# Mutations in a minibinder against hydrogenase assembly protein HypC

The target is the bacterial hydrogenase assembly protein HypC.

Target sequence: MCVAIPAKVIELYEGESLVDFGKIKKRINTFFIEDIKVGDYVLVHAGCAMEKISEEYAKETLEIFKMICKEF

Starting binder sequence: SPEEAEEAEVLAELERALARLKAAPDDDEEAIRAAIEAMARFLAFVLRLRDRKRRLRLVKVFIELLRNNPKAQKALKDLLDYNIGGPPQ

Predicted complex (target, then binder):
């Protein structure tokens, strides 16, 4: 089972992107994401973007991770 | 239902792995790995649920299970850091 964390694309590079997980920003591998644009939401696993996802799903899922991180 | 059976399975595995980790020596890598795997499976299940009330209840159960387990809290941080940054380079 994989846990994937949503992030918002905020800057594009060649094969990589700067993404925002809410509290932190990280440069990750986005080589396999076709037609990626600033403002897209992606699921990130092991430093790699796996797929684009809807804004609605991304925000709902990030709220869950915020709840968990807030407690610890 | 199949979903209720899966919930019971992932919760039971999580409880067992966390109890093992709490009782284990600090350098027990098998206990740490098992806890990480159980936490990842539980969170993956919760994130697939369509019922938001059930998701929130299970998130709160997860939080309570980790509250008094500092080794599990550290393992969770490592799991999330790995997912964000990937393997160390």
């Amino acid at each position: 089972m994989c846990v994937a964390i949503p992030a918002k694309v905020i800057e594009l590079y060649e094969g990589e992107s700067l993404v925002d997980f809410g509290k932190i920003k990280k440069r990750i591998n986005t080589f396999f994401i076709e037609d990626i644009k600033v403002g897209d939401y992606v699921l990130v696993h092991a430093g790699c973007a796996m797929e684009k996802i809807s804004e609605e799903y991304a925000k709902e899922t990030l709220e869950i991770f915020k709840m968990i991180c807030k407690e610890f | 239902s199949p979903e209720e059976a899966e919930e019971a399975e992932v919760l039971a595995e999580l409880e067992r792995a966390l109890a093992r980790l709490k009782a284990a020596p600090d350098d027990d890598e098998e206990a740490i790995r098992a806890a990480i795997e159980a936490m990842a499976r539980f969170l993956a299940f919760v994130l697939r649920l369509r019922d938001r009330k059930r998701r929130l209840r299970l998130v709160k159960v997860f939080i309570e299970l980790l509250r008094n387990n500092p080794k599990a809290q550290k393992a969770l941080k490592d799991l999330l850091d790995y997912n964000i940054g990937g393997p160390p380079q």

All structures and effects on binding are computed estimates that have not been tested experimentally.

## Leu66→Phe

Following Leu66→Phe in helix 3, the binder is predicted to bind less tightly than the parent sequence, meaning the best one at that point. Both side chains rest against the target's C-terminal Phe72. Binder Leu76 gains contact with Phe72, but Asn83 loses its backbone hydrogen bond to target Gly47, and Ile84 separates from target Lys26. The larger ring may displace helix 4, which carries these binder residues. Leu66 is retained.

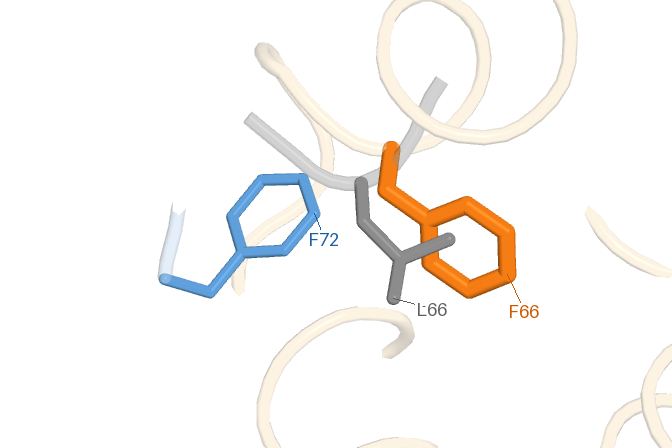
Leu66→Phe beside target Phe72, with the old side chain in gray, the new one in orange and target residues in blue. Dashes in these pictures mark polar contacts in a single prediction; the text counts only contacts that most of the models share.

## Arg55→Ser

Arg55→Ser in helix 3 leaves the predicted hold on the target about as it was. Arginine forms a salt bridge with target Glu60, whereas the short serine only grazes target Ile64. Binder Val59 gains contact with target Met67, and the backbone bond to target Gly47 is lost. The salt bridge appears dispensable, but removing it offers no advantage, and Arg55 stays.

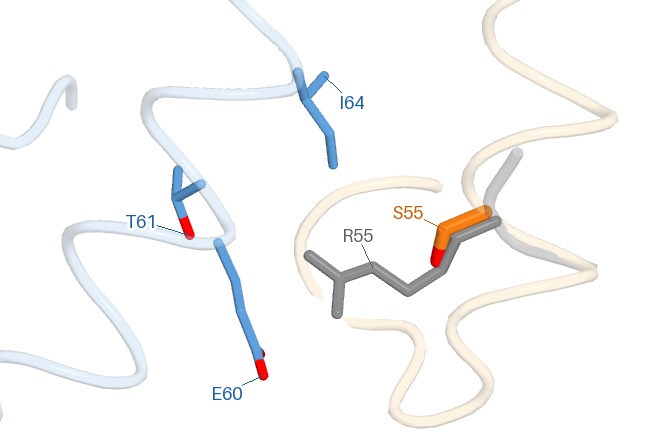
Arg55→Ser with target Glu60, Thr61 and Ile64.

## Arg41→Gln

Following Arg41→Gln in helix 2, the modeled complex shows essentially unchanged binding. Glutamine lies against target Met1 as arginine does, which suggests that this contact needs no positive charge. The mutation is not carried forward.

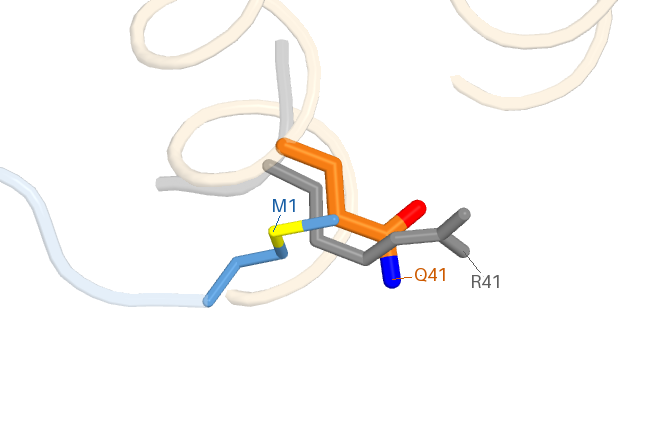
Arg41→Gln beside target Met1.

## Ala40→Phe

Ala40→Phe is modeled in helix 2, and it appears to impair binding severely. Alanine makes only slight contact with target Met1 and Val3. With phenylalanine the complex cannot be modeled reliably, so the new contacts are unknown. The ring probably needs more space than the target's N-terminus leaves. Ala40 is kept.

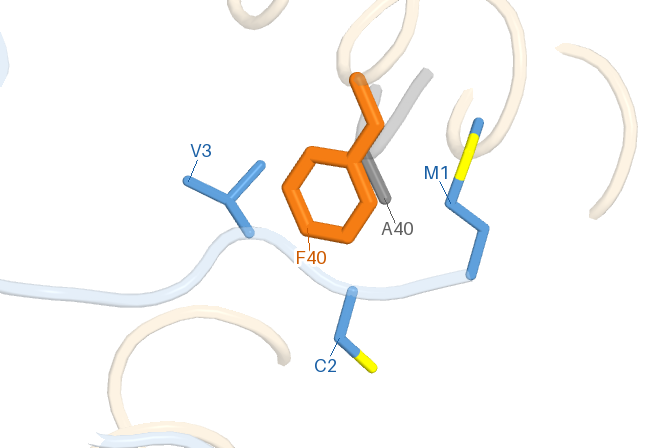
Ala40→Phe with target Met1, Cys2 and Val3.

## Leu76→Phe

With Leu76→Phe in place in helix 4, predicted binding rises. Leucine only brushes target Ile68 and Phe72, whereas phenylalanine sits firmly against Ile68. The larger nonpolar side chain plausibly fills a gap beside the target's C-terminal helix. This design becomes the parent sequence.

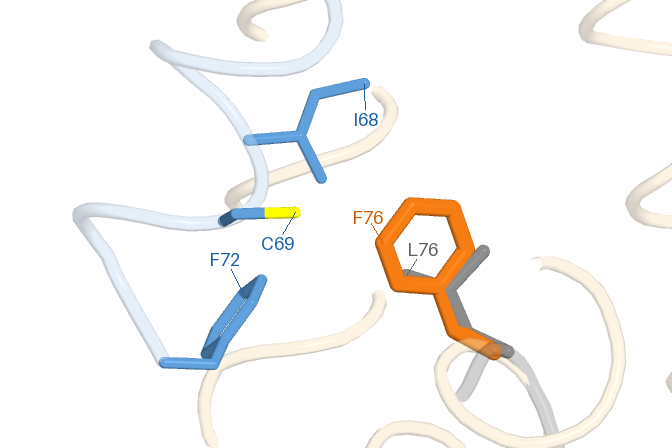
Leu76→Phe with target Ile68, Cys69 and Phe72.

## Arg41→Val

Following Arg41→Val, the binder is expected to bind less tightly than the parent sequence. Arg41 now touches target Met1 only lightly, and valine makes no consistent contact. A salt bridge gained between binder Arg52 and target Glu60 does not compensate. Since glutamine is tolerated here, valine's shorter reach or its poorer fit to a helix may be responsible. Arg41 remains.

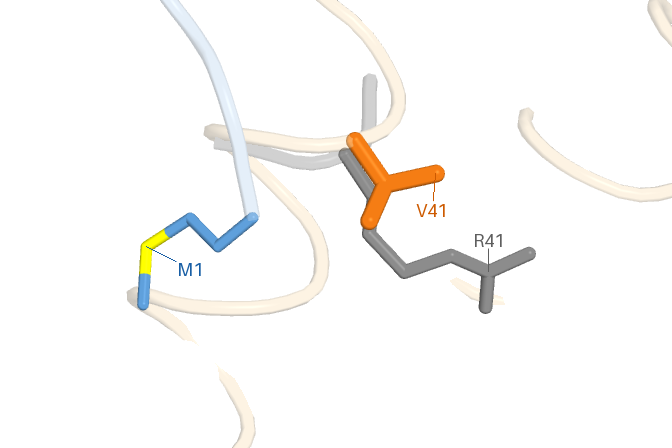
Arg41→Val beside target Met1.

## Ile63→His

Ile63→His in helix 3 leaves the predicted hold on the target far looser. Isoleucine lies against target Ile68 and Glu71, while the histidine design has no dependable binding arrangement. A flat, polar ring may be a poor substitute for an aliphatic side chain against this helix. The mutation is discarded.

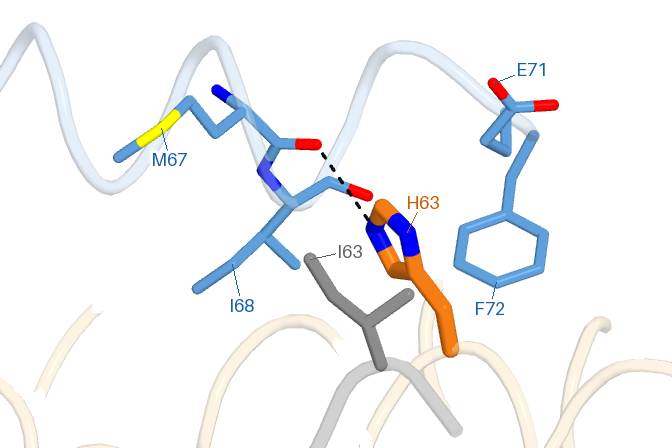
Ile63→His with target Met67, Ile68, Glu71 and Phe72.

## Ile63→Phe

Following Ile63→Phe, the complex shows greatly impaired binding in the prediction. Isoleucine's contacts with target Ile68 and Glu71 again give way to an uncertain structure. Phenylalanine is nonpolar, so the two results together point to ring shape or bulk more than to polarity. Ile63 is retained.

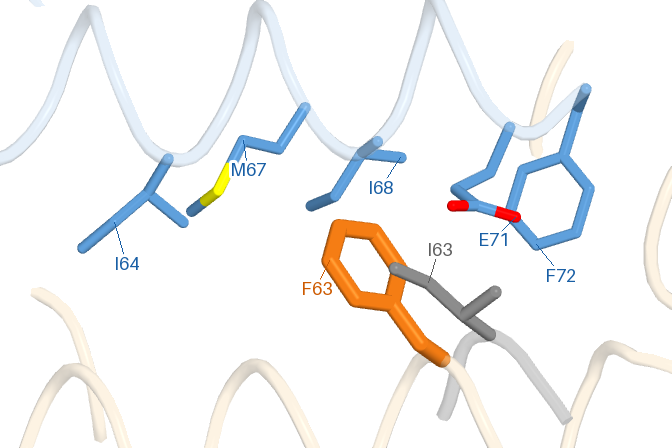
Ile63→Phe with target Ile64, Met67, Ile68, Glu71 and Phe72.

## Leu47→Trp

The modeled mutation here is Leu47→Trp in helix 2, and it appears to weaken binding sharply. Leucine nestles against target Thr61, Ile64 and Phe65. Tryptophan keeps Thr61 and Ile64 and adds hydrogen bonds involving target Ala4 and Tyr57, but loses Phe65. Binder Arg55 gains a hydrogen bond to Thr61, and Ile84 replaces Asn83 against target Ile5.

The added bonds evidently do not make up for what may be a poor fit of the bulky indole in a site suited to leucine. Leu47 stays.

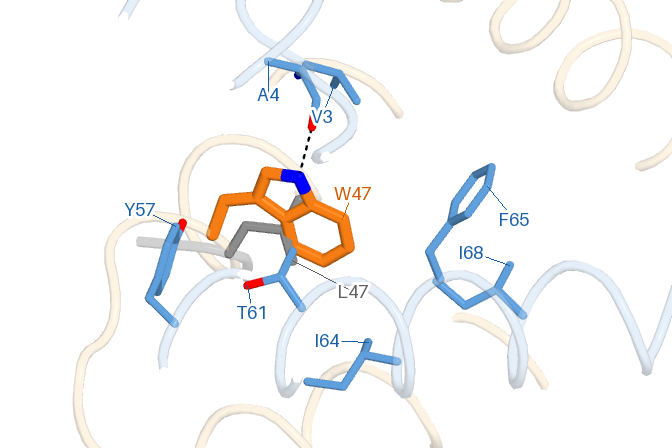
Leu47→Trp with target Val3, Ala4, Tyr57, Thr61, Ile64, Phe65 and Ile68.

## Ala44→Tyr

With Ala44→Tyr in helix 2, computed binding falls. Tyrosine turns alanine's marginal contact with target Cys2 into a full one, and binder Ile36 and Leu79 both gain contact with target Met1. These gains do not explain the decline, although the ring may crowd the target's N-terminus. The parent sequence is unchanged.

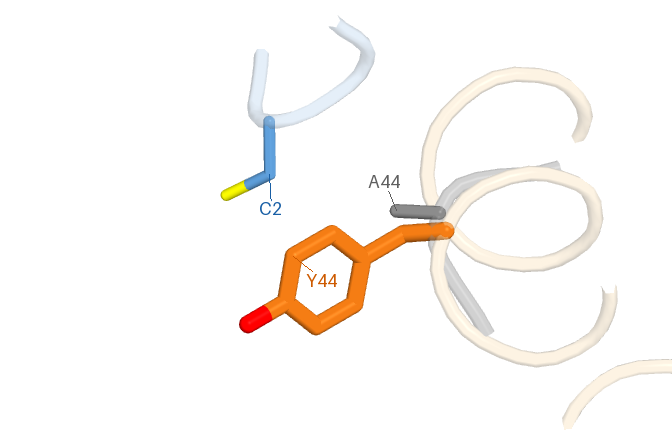
Ala44→Tyr beside target Cys2.

## Leu80→Ile

Following Leu80→Ile in helix 4, the binder is predicted to bind more tightly. In the parent sequence, leucine contacts target Phe65, while isoleucine reaches both Phe65 and Ile5. Binder Phe76 also gains target Cys69, and Arg52 forms salt bridges with target Glu56 and Glu60. The side chains are the same size, so branching nearer the backbone probably better fits the space between the target's strand and helix. Ile80 joins Phe76 in the parent sequence.

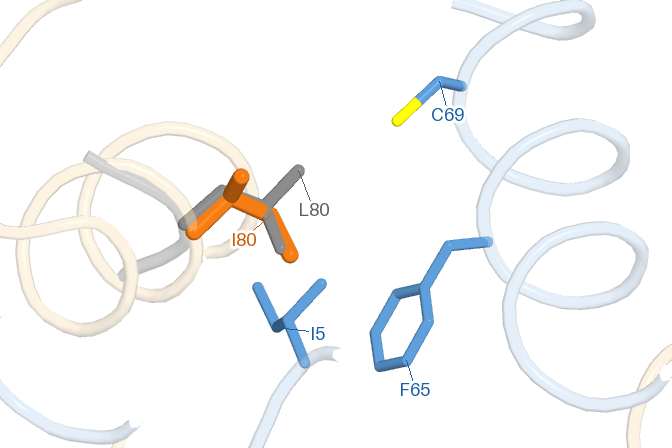
Leu80→Ile with target Ile5, Phe65 and Cys69.

## Ala44→Asp

Ala44→Asp loosens the computed hold on the target relative to the parent sequence. Alanine lightly touches target Met1, Cys2 and Val3, and aspartate grazes only Cys2. Binder Ile63 gains target Met67, but Lys77 loses a hydrogen bond to the backbone of target Phe72, and Pro88 leaves target Ile24. A charge may be costly beside this largely nonpolar segment; taken with tyrosine, the result suggests a preference for a small, neutral residue. Ala44 is kept.

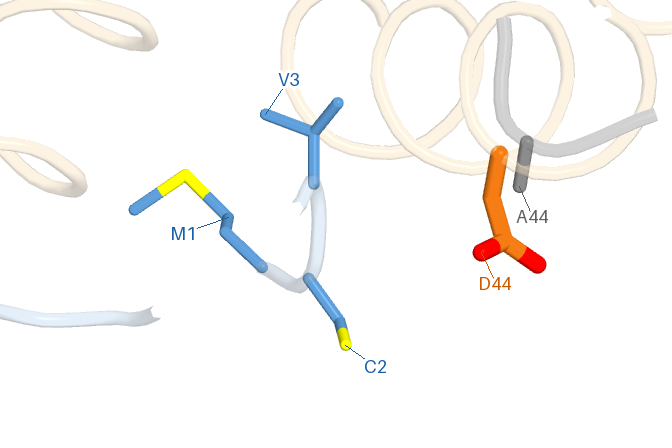
Ala44→Asp with target Met1, Cys2 and Val3.

## Asn83→Val

Following Asn83→Val in helix 4, the complex shows improved predicted binding. Asparagine contacts target Val3 and Ile5 and forms a hydrogen bond with target His45. Valine gives up that bond and sits against Ala4 and Ile5, while the backbone hydrogen bonds to target Ala46 and Gly47 persist. A compact nonpolar side chain seems to suit these surroundings better than an amide, which must shed water to enter them. Val83 is added to the parent sequence.

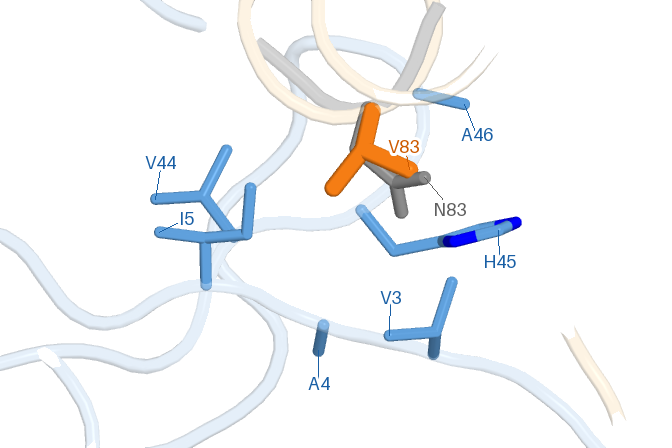
Asn83→Val with target Val3, Ala4, Ile5, Val44, His45 and Ala46.

## Val59→Met

Modeling Val59→Met in helix 3 indicates that it strongly impairs binding. Both residues contact target Ile64 and Ile68. Binder Ala44 gains target Met1, while Phe76 loses target Cys69. These modest changes do not account for so large an effect, though the longer methionine may hold the helices slightly apart. Val59 remains.

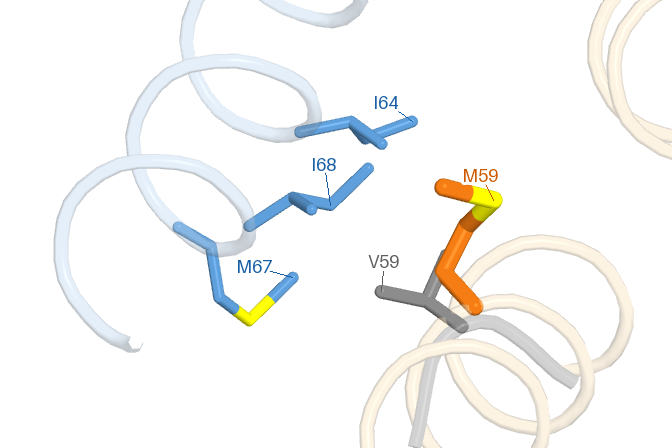
Val59→Met with target Ile64, Met67 and Ile68.

## Phe62→Met

With Phe62→Met in helix 3, predicted binding drops. The phenyl ring lies against target Ile68, which methionine only skims. The slimmer, more flexible side chain probably covers this hydrophobic residue less well. Phe62 is retained.

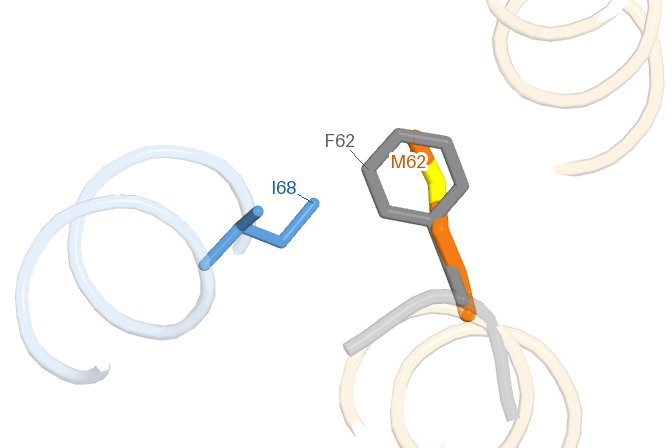
Phe62→Met beside target Ile68.

## Arg52→Ala

Following Arg52→Ala in helix 3, the binder is expected to bind about as tightly as the parent sequence. Arginine forms salt bridges with target Glu56 and Glu60, whereas alanine has no lasting contact with the target. As at position 55, the charge pairing seems to add little, perhaps because water competes for the charged groups. The mutation is not adopted.

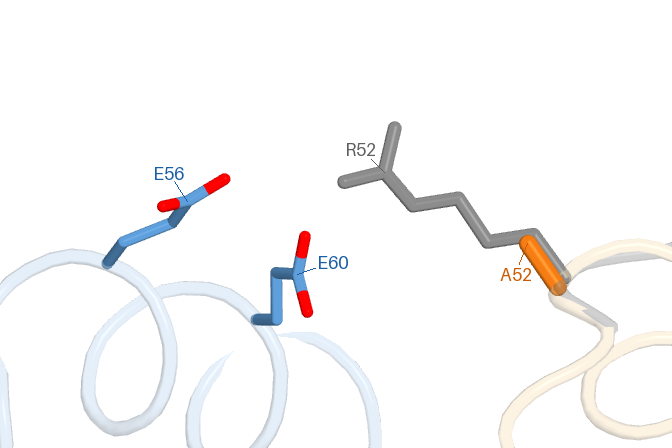
Arg52→Ala with target Glu56 and Glu60.

## Ala40→Leu

Ala40→Leu leaves the modeled hold on the target much looser. Leucine presses against target Val3, which alanine only brushes, and binder Val83 gains target His45. However, binder Leu79 loses Val3, and Leu47 loses target Thr61. Together with the phenylalanine result, this suggests that extra bulk at position 40 displaces other contacts. Ala40 stays.

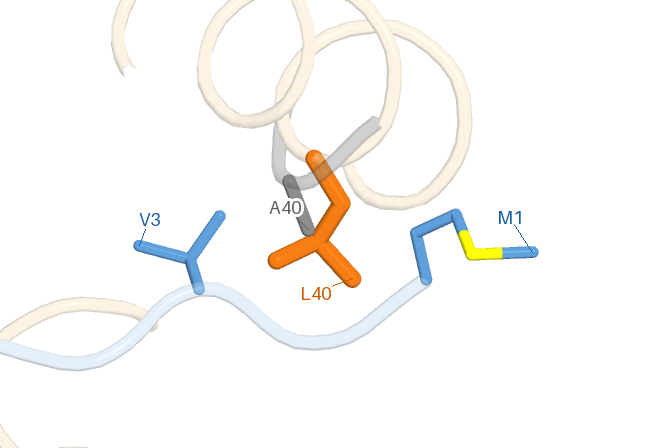
Ala40→Leu with target Met1 and Val3.

## Leu56→Ile

Following Leu56→Ile in helix 3, the complex shows little change in predicted binding. Either isomer rests against target Met67, so this contact appears insensitive to where the side chain branches. Leu56 is kept.

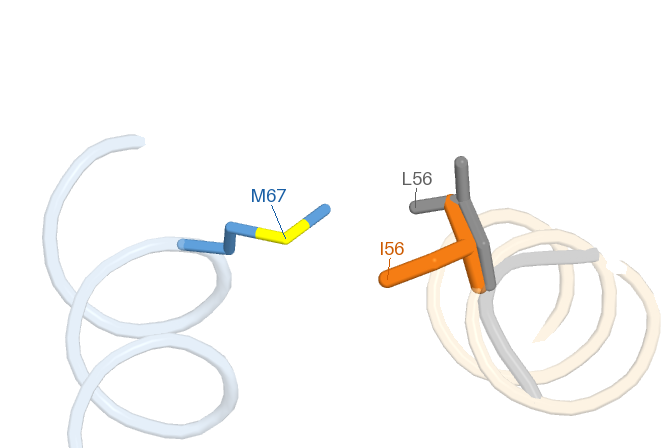
Leu56→Ile beside target Met67.

## The resulting binder

The best design carries Leu76→Phe, Leu80→Ile and Asn83→Val, all in helix 4. It is predicted to bind far better than the starting binder, and its interface is modeled with confidence.

Final binder sequence: SPEEAEEAEVLAELERALARLKAAPDDDEEAIRAAIEAMARFLAFVLRLRDRKRRLRLVKVFIELLRNNPKAQKAFKDLIDYVIGGPPQ

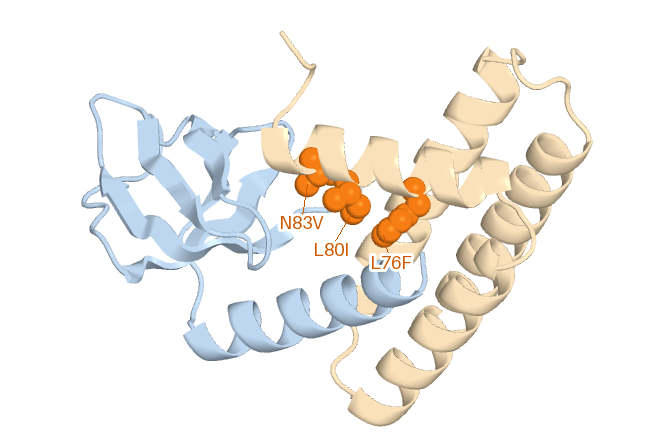
The whole final complex, with the target in pale blue, the binder in pale orange and the side chains that differ from the start as orange spheres.

## What the predictions favor against HypC

The predictions favor closely fitted nonpolar side chains along the target's C-terminal helix. Binder Leu47 covers target Thr61, Ile64 and Phe65, while binder Val59, Phe62, Ile63 and Phe76 surround target Ile68. Aromatic rings are preferred at binder positions 62 and 76, and the existing aliphatic residues at 47, 59, 63 and 66, the last beside target Phe72.

Near the target's first strand, the models favor compact, β-branched hydrophobic residues. Binder Ile80 bridges target Ile5 and Phe65, and binder Val83 contacts target Ala4 and Ile5 while keeping backbone hydrogen bonds to target Ala46 and Gly47. Alanine is preferred at binder positions 40 and 44, facing the target's N-terminus.

Other binder positions appear more permissive. Position 56 accepts leucine or isoleucine, and position 41 accepts arginine or glutamine but not valine. The salt bridges of Arg52 or Arg55 can each be removed with little predicted effect, although removing both is untested.

The largest predicted losses come from enlarging binder residues 40, 47 or 59, or from placing a ring at 63. Tyrosine or aspartate at 44, methionine at 62 and phenylalanine at 66 are also disfavored. Added contacts alone are a poor guide, and the predictions instead reward side chains that appear to fit the available space.